# Mutating a helical minibinder against a UPF0236 family protein

The starting design was a 71-residue minibinder, two helices joined by a loop, lying against a largely helical surface of a UPF0236 family transposase-like protein from *Senegalimassilia anaerobia*. All structures and binding outcomes described here were predicted by a model, not measured.

Target sequence: MADSIIMERVADAATECFCAELVKTEDLGAFEALVAAAMRKIAAGVLRRCIERFDAELVGNMPRGWSVHERAVRTLVTLVGGIAFVRTVFRDEFGRRRALADELLGIPPRARVSPGRS

Starting design: QDIVYEALRALLQAYILLARFIRRFYRQGKISRRRMRKMIRRLSRYFLALVRFLIRIDRVRRRLRRRRRRR

Predicted starting complex, target first:
């Protein structure tokens, strides 16, 4: 009931805050940086909530013989910046730990990332 | 209950508002037409990347819903 209203209101409020700052900006470089930051911030918040609700659906439809091992933060580096979200690490029927949300979304397993080597 | 649709709507509303603000800045003479187009192009690229991600989530959710209907 209120979930869609809450997500929309968060996006609107954040956008209005950034628009107010943009009106005050007299420097072109700062203006461009603020626009990029606004989209990044709003996108991160909306995507985090969407992924977390998606993960809740996965828990509610967990495969037979699976159990919840833990809930853990995953961070992704995306085109719009880094996003962080909490999702479930399951234990499958063989006792192996599986981040089902990551697998279904095509996110590779956790690995160290060196900024200068990719 | 349609988390993908609500996320897309929220992002689209933010995109439209930011694009309108950029165009207003151009009308006020604060940025050039070339700069305005460049900024809108960048904003559009960000939005399209987000849409692609949401489409992937939607595809997975549709598979899960089909499995639930067969139970």
């Amino acid at each position: 009931m209120a979930d869609s209203i809450i997500m929309e209101r968060v996006a609107d409020a954040a956008t209005e805050c950034f628009c107010a700052e943009l009106v005050k900006t007299e420097d072109l470089g700062a203006f461009e940086a603020l626009v990029a930051a606004a989209m990044r911030k709003i996108a991160a918040g909306v995507l985090r909530r969407c992924i977390e609700r998606f993960d809740a659906e996965l828990v509610g439809n967990m495969p037979r013989g699976w159990s919840v091992h833990e809930r853990a933060v995953r961070t992704l580096v995306t085109l719009v910046g880094g996003i962080a979200f909490v999702r479930t690490v399951f234990r499958d029927e063989f006792g192996r730990r599986r981040a089902l949300a990551d697998e279904l979304l095509g996110i590779p397993p956790r690995a160290r990332v060196s900024p200068g080597r990719s | 209950q349609d988390i993908v649709y609500e996320a897309l709507r929220a992002l689209l509303q933010a995109y439209i508002l930011l694009a309108r603000f950029i165009r207003r800045f151009y009308r006020q003479g604060k940025i050039s037409r070339r700069r305005m187009r460049k900024m809108i192009r960048r904003l559009s690229r960000y939005f399209l990347a987000l849409v692609r991600f949401l489409i992937r989530i939607d595809r997975v959710r549709r598979r899960l819903r089909r499995r639930r209907r067969r139970r």

Residues belong to the binder unless identified as the target's. Helix 1 stretched from I3, against target C50, R53 and F54, to F21 and F25, beside target F31. Helix 2 ran back across target M39, L47 and F54. Salt bridges from R9, R35 and R61 to target E8, E32 and E57, respectively, accompanied this mostly hydrophobic interface. Each design was compared with its parent, the best design up to that point.

## I3T and L17F

Together, I3T and L17F appeared to compromise predicted binding severely. I3 had rested on target C50, R53 and F54, and L17 on target T15 and C19, but the mutant could not be placed reliably. Polar threonine may have suited the first patch poorly, or phenylalanine may have crowded the second. Both mutations were discarded.

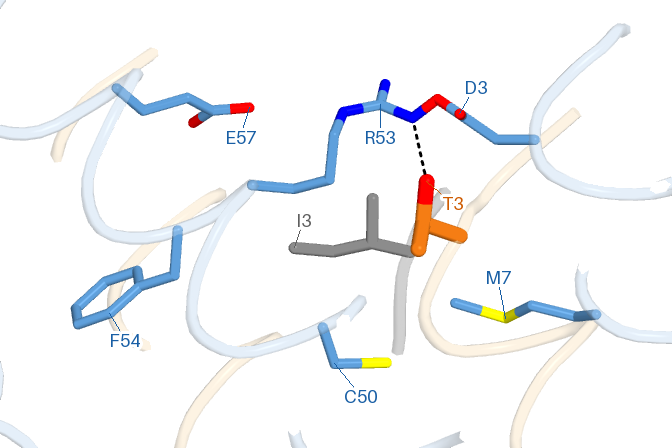
I3T near target C50, R53 and F54, with the old side chain in gray, the new one in orange and target residues in blue. Dashes in these pictures mark polar contacts in a single prediction; the discussion ignores those that don't recur across predictions.

## L17M and R45V

The design carrying L17M and R45V fell below the parent in modelled binding. M17 kept leucine's contact with target T15 but not C19, and F21 lost target F31. Position 45 had no stable partner before or after. Looser packing along helix 1 was a plausible cause, and the parent was retained.

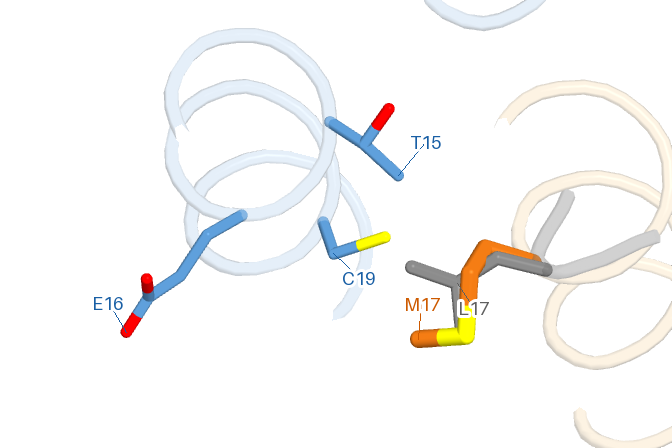
L17M beside target T15, E16 and C19.

## E6L and L43I

The binder bearing E6L and L43I was predicted to perform far worse than the parent. E6 had touched target S4, and L43 target M39. No dependable arrangement emerged for the mutant, so contacts could not distinguish the effect of the lost charge from that of isoleucine's different branching. Neither mutation was kept.

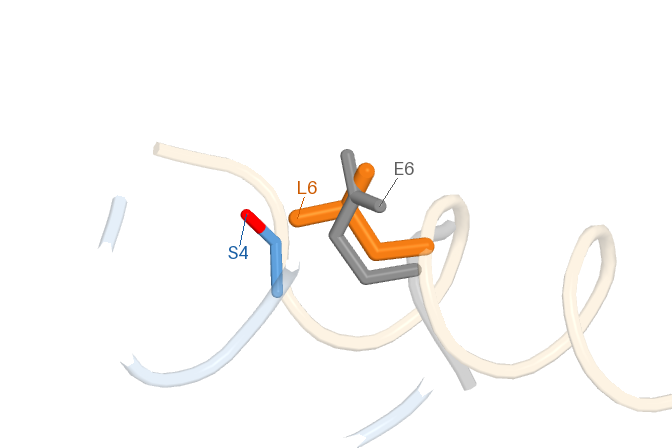
E6L beside target S4.

## A19V, F21A and F25R

In the model, A19V, F21A and F25R weakened binding. F21 had spanned target C19, L22, V23 and F31, whereas alanine only grazed L22 and F31. R25 preserved contact with target F31 and added hydrogen bonds to the backbone of target L22 and T25. I22 also reached target F31, while position 19 stayed uninvolved. These gains apparently could not replace the lost aromatic packing, and the parent stood.

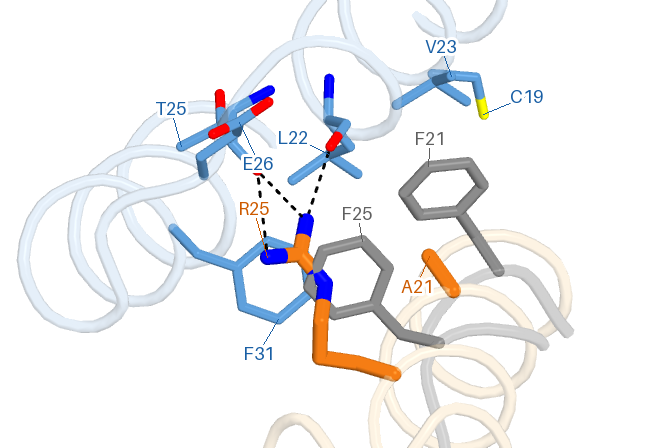
F25R and F21A among target C19, L22, V23, T25 and F31.

## I3F and A49F

The design carrying I3F and A49F far outperformed the parent in predicted binding. A49 had scarcely reached target L79, but F49 lay against target loop residues T78, L79 and V80. F3 retained isoleucine's partners, target C50, R53 and F54. The larger hydrophobic side chains probably buried enough surface to outweigh lost contacts between A7 and target C50, R9 and target E8, and L11 and target A43. This design became the parent.

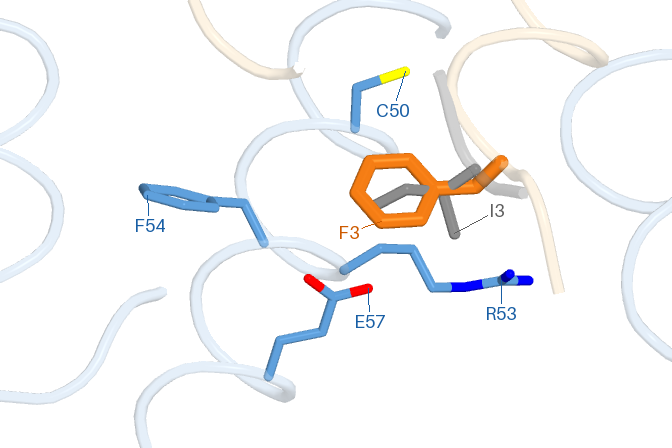
I3F beside target C50, R53, F54 and E57.

## A14P, F25Y and M39Q

The binder bearing A14P, F25Y and M39Q was predicted to perform like the parent. P14 touched target I42, as alanine had. Y25 kept target F31 and added a hydrogen bond to the backbone of target T25. Q39 gave up target F31 but hydrogen-bonded to target E32. Elsewhere, F3 reached target E57 and L54 reached target L47. Gains and costs may have balanced, and the parent was unchanged.

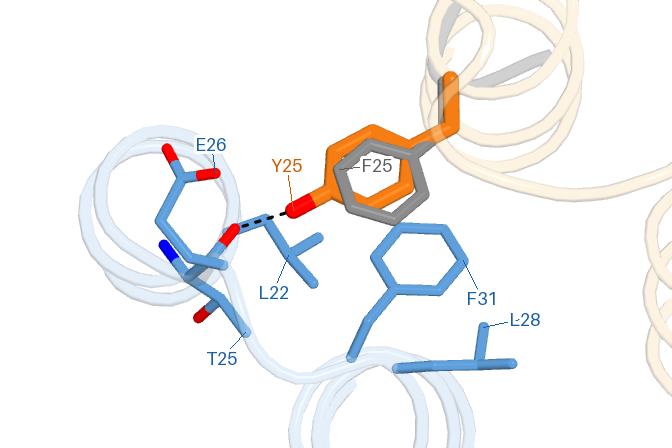
F25Y near target L22, T25 and F31.

## L54T, R56E and R68Q

Combining L54T, R56E and R68Q sharply reduced computed binding. The original residues had contacted target C50, L105 and N61, respectively, and the mutant's position was too uncertain to assign new contacts. Reduced hydrophobicity at 54 or the loss of positive charges could have contributed. The mutations were dropped.

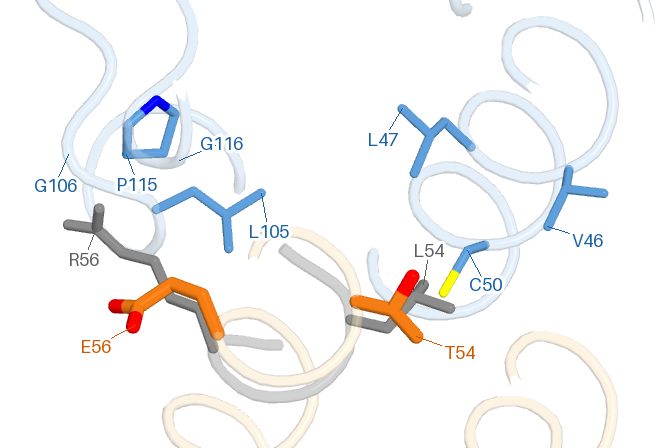
L54T and R56E near target L47, C50 and L105.

## Q13G and F25Y

The design carrying Q13G and F25Y roughly matched the parent in predicted binding. Neither glutamine nor glycine at 13 engaged the target consistently. Y25 rested on target F31 as phenylalanine had, suggesting that either ring could serve, while L17 lost target T15. The parent was retained.

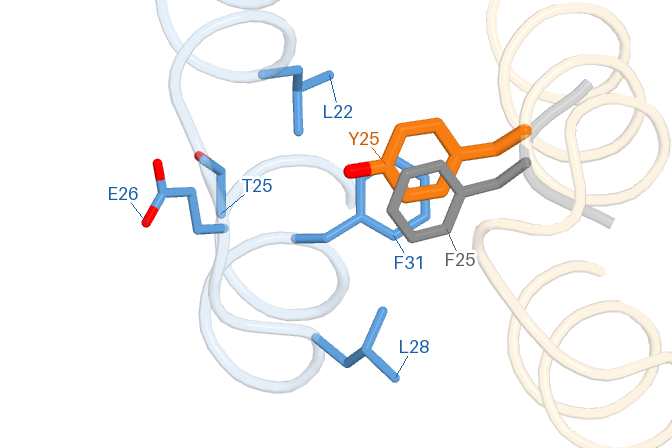
F25Y beside target T25, L28 and F31.

## M39Q and Y46R

The binder bearing M39Q and Y46R performed much like the parent in the model. Q39 again exchanged packing on target F31 for a hydrogen bond to target E32. R46 preserved tyrosine's contacts with target M39 and V80, presumably because arginine's long hydrocarbon stem can also cover nonpolar surface. The design was not adopted.

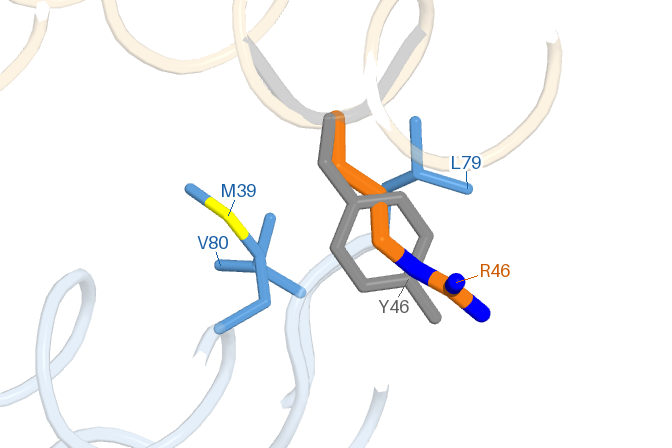
Y46R beside target M39, L79 and V80.

## L18A, K30R and F49N

Introducing L18A, K30R and F49N greatly impaired predicted binding. L18 had packed against target A38 and M39, K30 had formed a salt bridge with target E26, and F49 had covered target T78, L79 and V80. The mutant had no reliable placement. Stripping hydrophobic bulk from both helices was a likely cause, although no mutation was tested alone. None was kept.

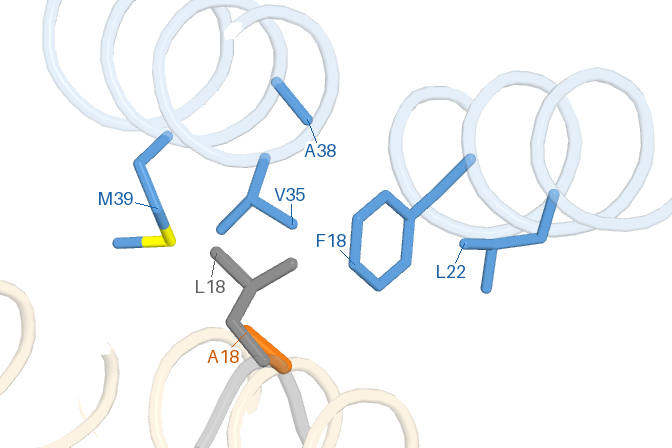
L18A near target V35, A38 and M39.

## R9N, R45H and R68E

The design carrying R9N, R45H and R68E underperformed the parent in computed binding. Position 9 shifted from a glancing contact with target M7 to one with target E8. H45 lost a marginal contact with target L79, and E68 only brushed target N61, where arginine had packed. Less positive charge may also have been unfavorable near the target's acidic residues. The parent stood.

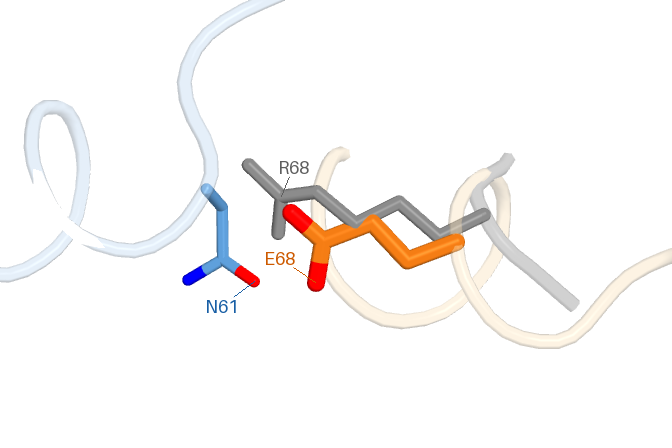
R68E beside target N61.

## A10Y, F25Y and Y46R

The binder bearing A10Y, F25Y and Y46R was predicted to outperform the parent. A10 had touched target M7, whereas Y10 reached target V10, I42 and V46. Y25 kept target F31, gained target L28 and hydrogen-bonded to the backbone of target T25 and E26. R46 retained target M39 and V80. Elsewhere, L54 gained target V46 and L18 lost target M39.

F25Y and Y46R had each appeared in neutral designs, hinting that the ring at 10 helped, but the benefit could have required the combination. All three were carried forward.

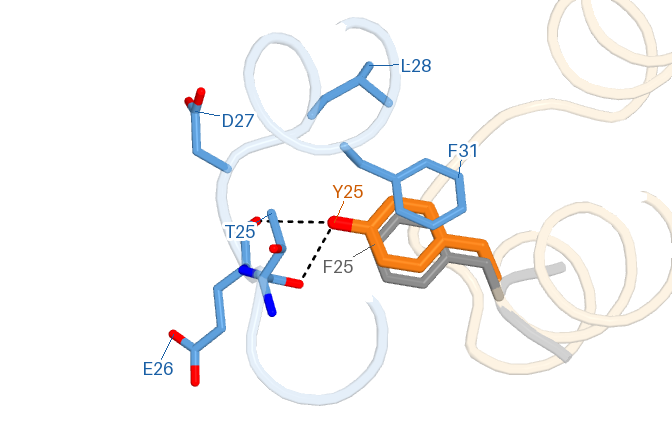
F25Y among target T25, E26, L28 and F31.

## E6D and R24E

The pair E6D and R24E appeared neutral for predicted binding. E6 had contacted target M7, while D6 sat near the similarly charged target E8. E24 lost arginine's faint contact with target V23. These changes seemed to matter little, and the parent was retained.

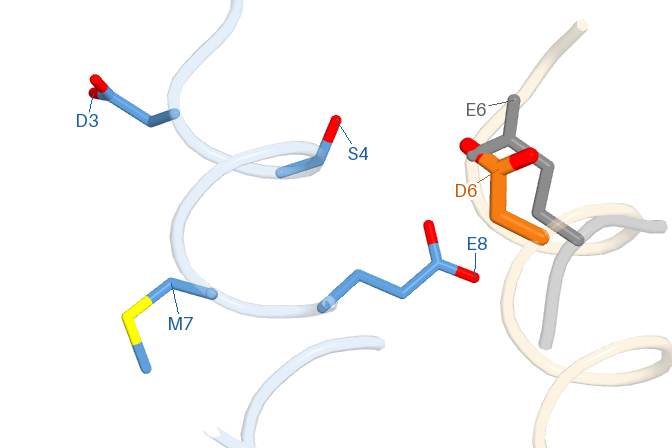
E6D near target S4, M7 and E8.

## F21L and I57V

The design carrying F21L and I57V fell short of the parent in modelled binding. L21 touched target F31 instead of C19, L22 and V23. I22 lost target V35, and Y25 lost target L28 and its hydrogen bond to target E26. V57 kept isoleucine's partners, target C50, F54 and L105, so the contacts pointed toward position 21 without proving it responsible. Both mutations were discarded.

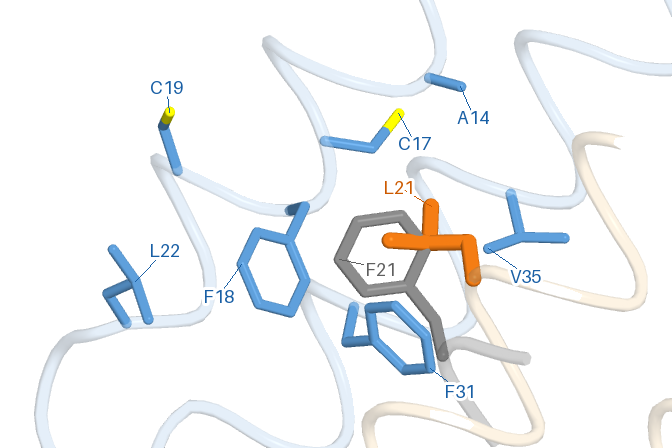
F21L among target C19, L22, F31 and V35.

## F53Q and R61K

The binder bearing F53Q and R61K was predicted to fall far behind the parent. F53 had covered target L47, I51 and L105, a nonpolar patch presumably ill suited to glutamine, which only grazed L47. K61 still touched target F54 and E57 but lacked arginine's salt bridge. R56 lost target L105. New contacts from L50 to target M39 and L64 to target L104 apparently did not compensate, and the parent stood.

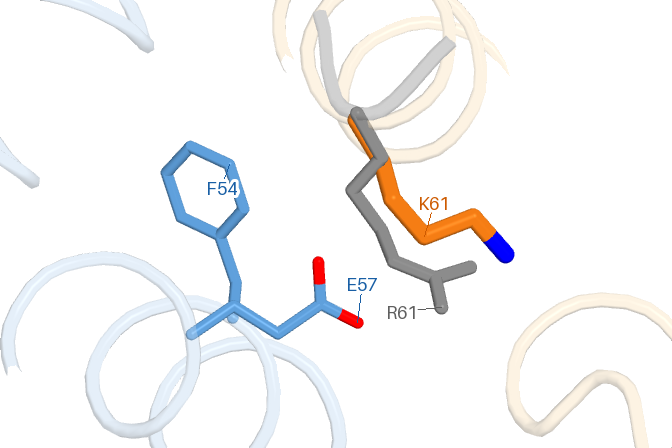
R61K beside target F54 and E57.

## L50P and F53P

In the model, L50P and F53P severely compromised binding. L50 had contacted target A43, L47 and V80, and F53 target L47, I51 and L105. The mutant yielded no trustworthy complex. Proline cannot donate a backbone hydrogen bond, so two placed a turn apart probably distorted helix 2 as well as removing packing. Neither was kept.

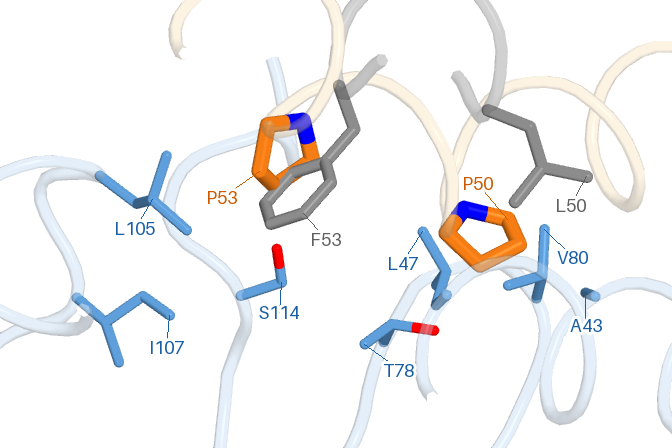
F53P and L50P, overlaid on the parent's pose, near target A43, L47, V80 and L105.

## R45M and F47S

The design carrying R45M and F47S ranked far below the parent in predicted binding. R45 had only brushed target L79, and F47 target M39, yet the mutant could not be positioned with confidence. These light contacts did not explain the result, although F47 may have supported the binder's own fold. The parent was retained.

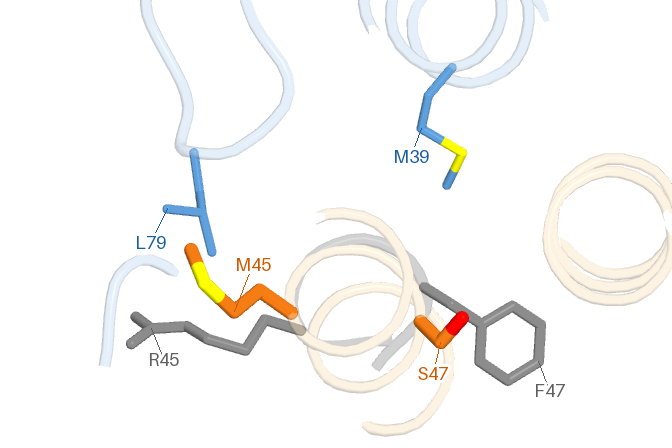
R45M and F47S, overlaid on the parent's pose, near target M39 and L79.

## A14P and L50A

The binder bearing A14P and L50A surpassed the parent in computed binding. P14 kept target I42, while A50 retained target L47 but gave up target A43 and V80. L11 now reached target A43, Y15 target M39, and F3 target E57. Y25 lost its hydrogen bond to target E26, and L54 lost target V46. The pair may have let helix 1 settle more favorably, and both mutations were kept.

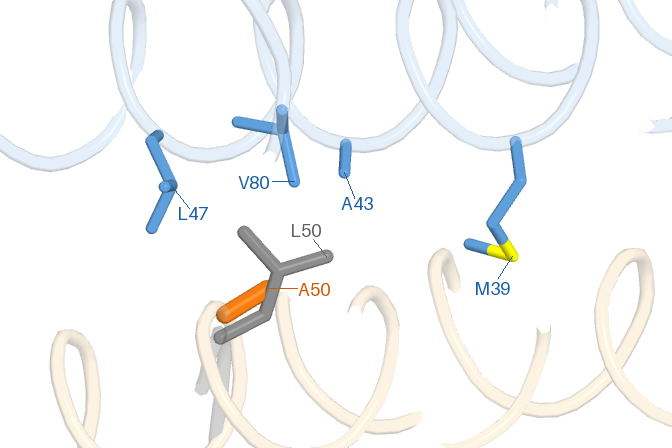
L50A among target M39, A43, L47 and V80.

## I3F, A10Y, A14P, F25Y, Y46R, A49F and L50A together

The best design carried these seven mutations. Its interface was modelled with confidence, and its predicted binding was far better than the starting design's.

Final design: QDFVYEALRYLLQPYILLARFIRRYYRQGKISRRRMRKMIRRLSRRFLFAVRFLIRIDRVRRRLRRRRRRR

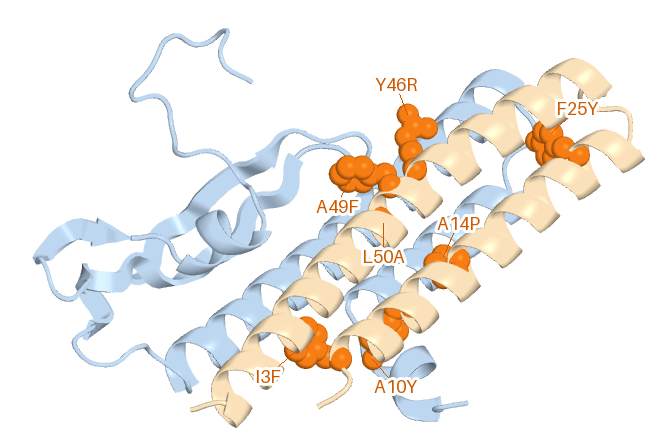
The final complex, with the target in pale blue, the binder in pale orange and side chains that differ from the start as orange spheres.

Against this target, the predictions favored broad hydrophobic coverage by aromatic side chains: F3 on target C50 and F54, F21 on target C19, L22 and V23, F49 on the target's T78–V80 loop, and F53 on target L47 and I51. Tyrosine suited position 25, combining packing on target F31 with hydrogen bonding to the target backbone. It also suited position 10, though its partners varied, ending with target A11.

The favored designs kept leucines at 17, 18, 43 and 54, phenylalanine at 47, and arginines facing target E32, E57 and N61. Position 46 accepted tyrosine or arginine, and alanine sufficed at 50 alongside P14. Although mutations were always tested in groups, the predictions argued against smaller or polar replacements for the phenylalanines at 21, 47, 49 and 53, against removing several arginines at once, and against paired prolines within helix 2.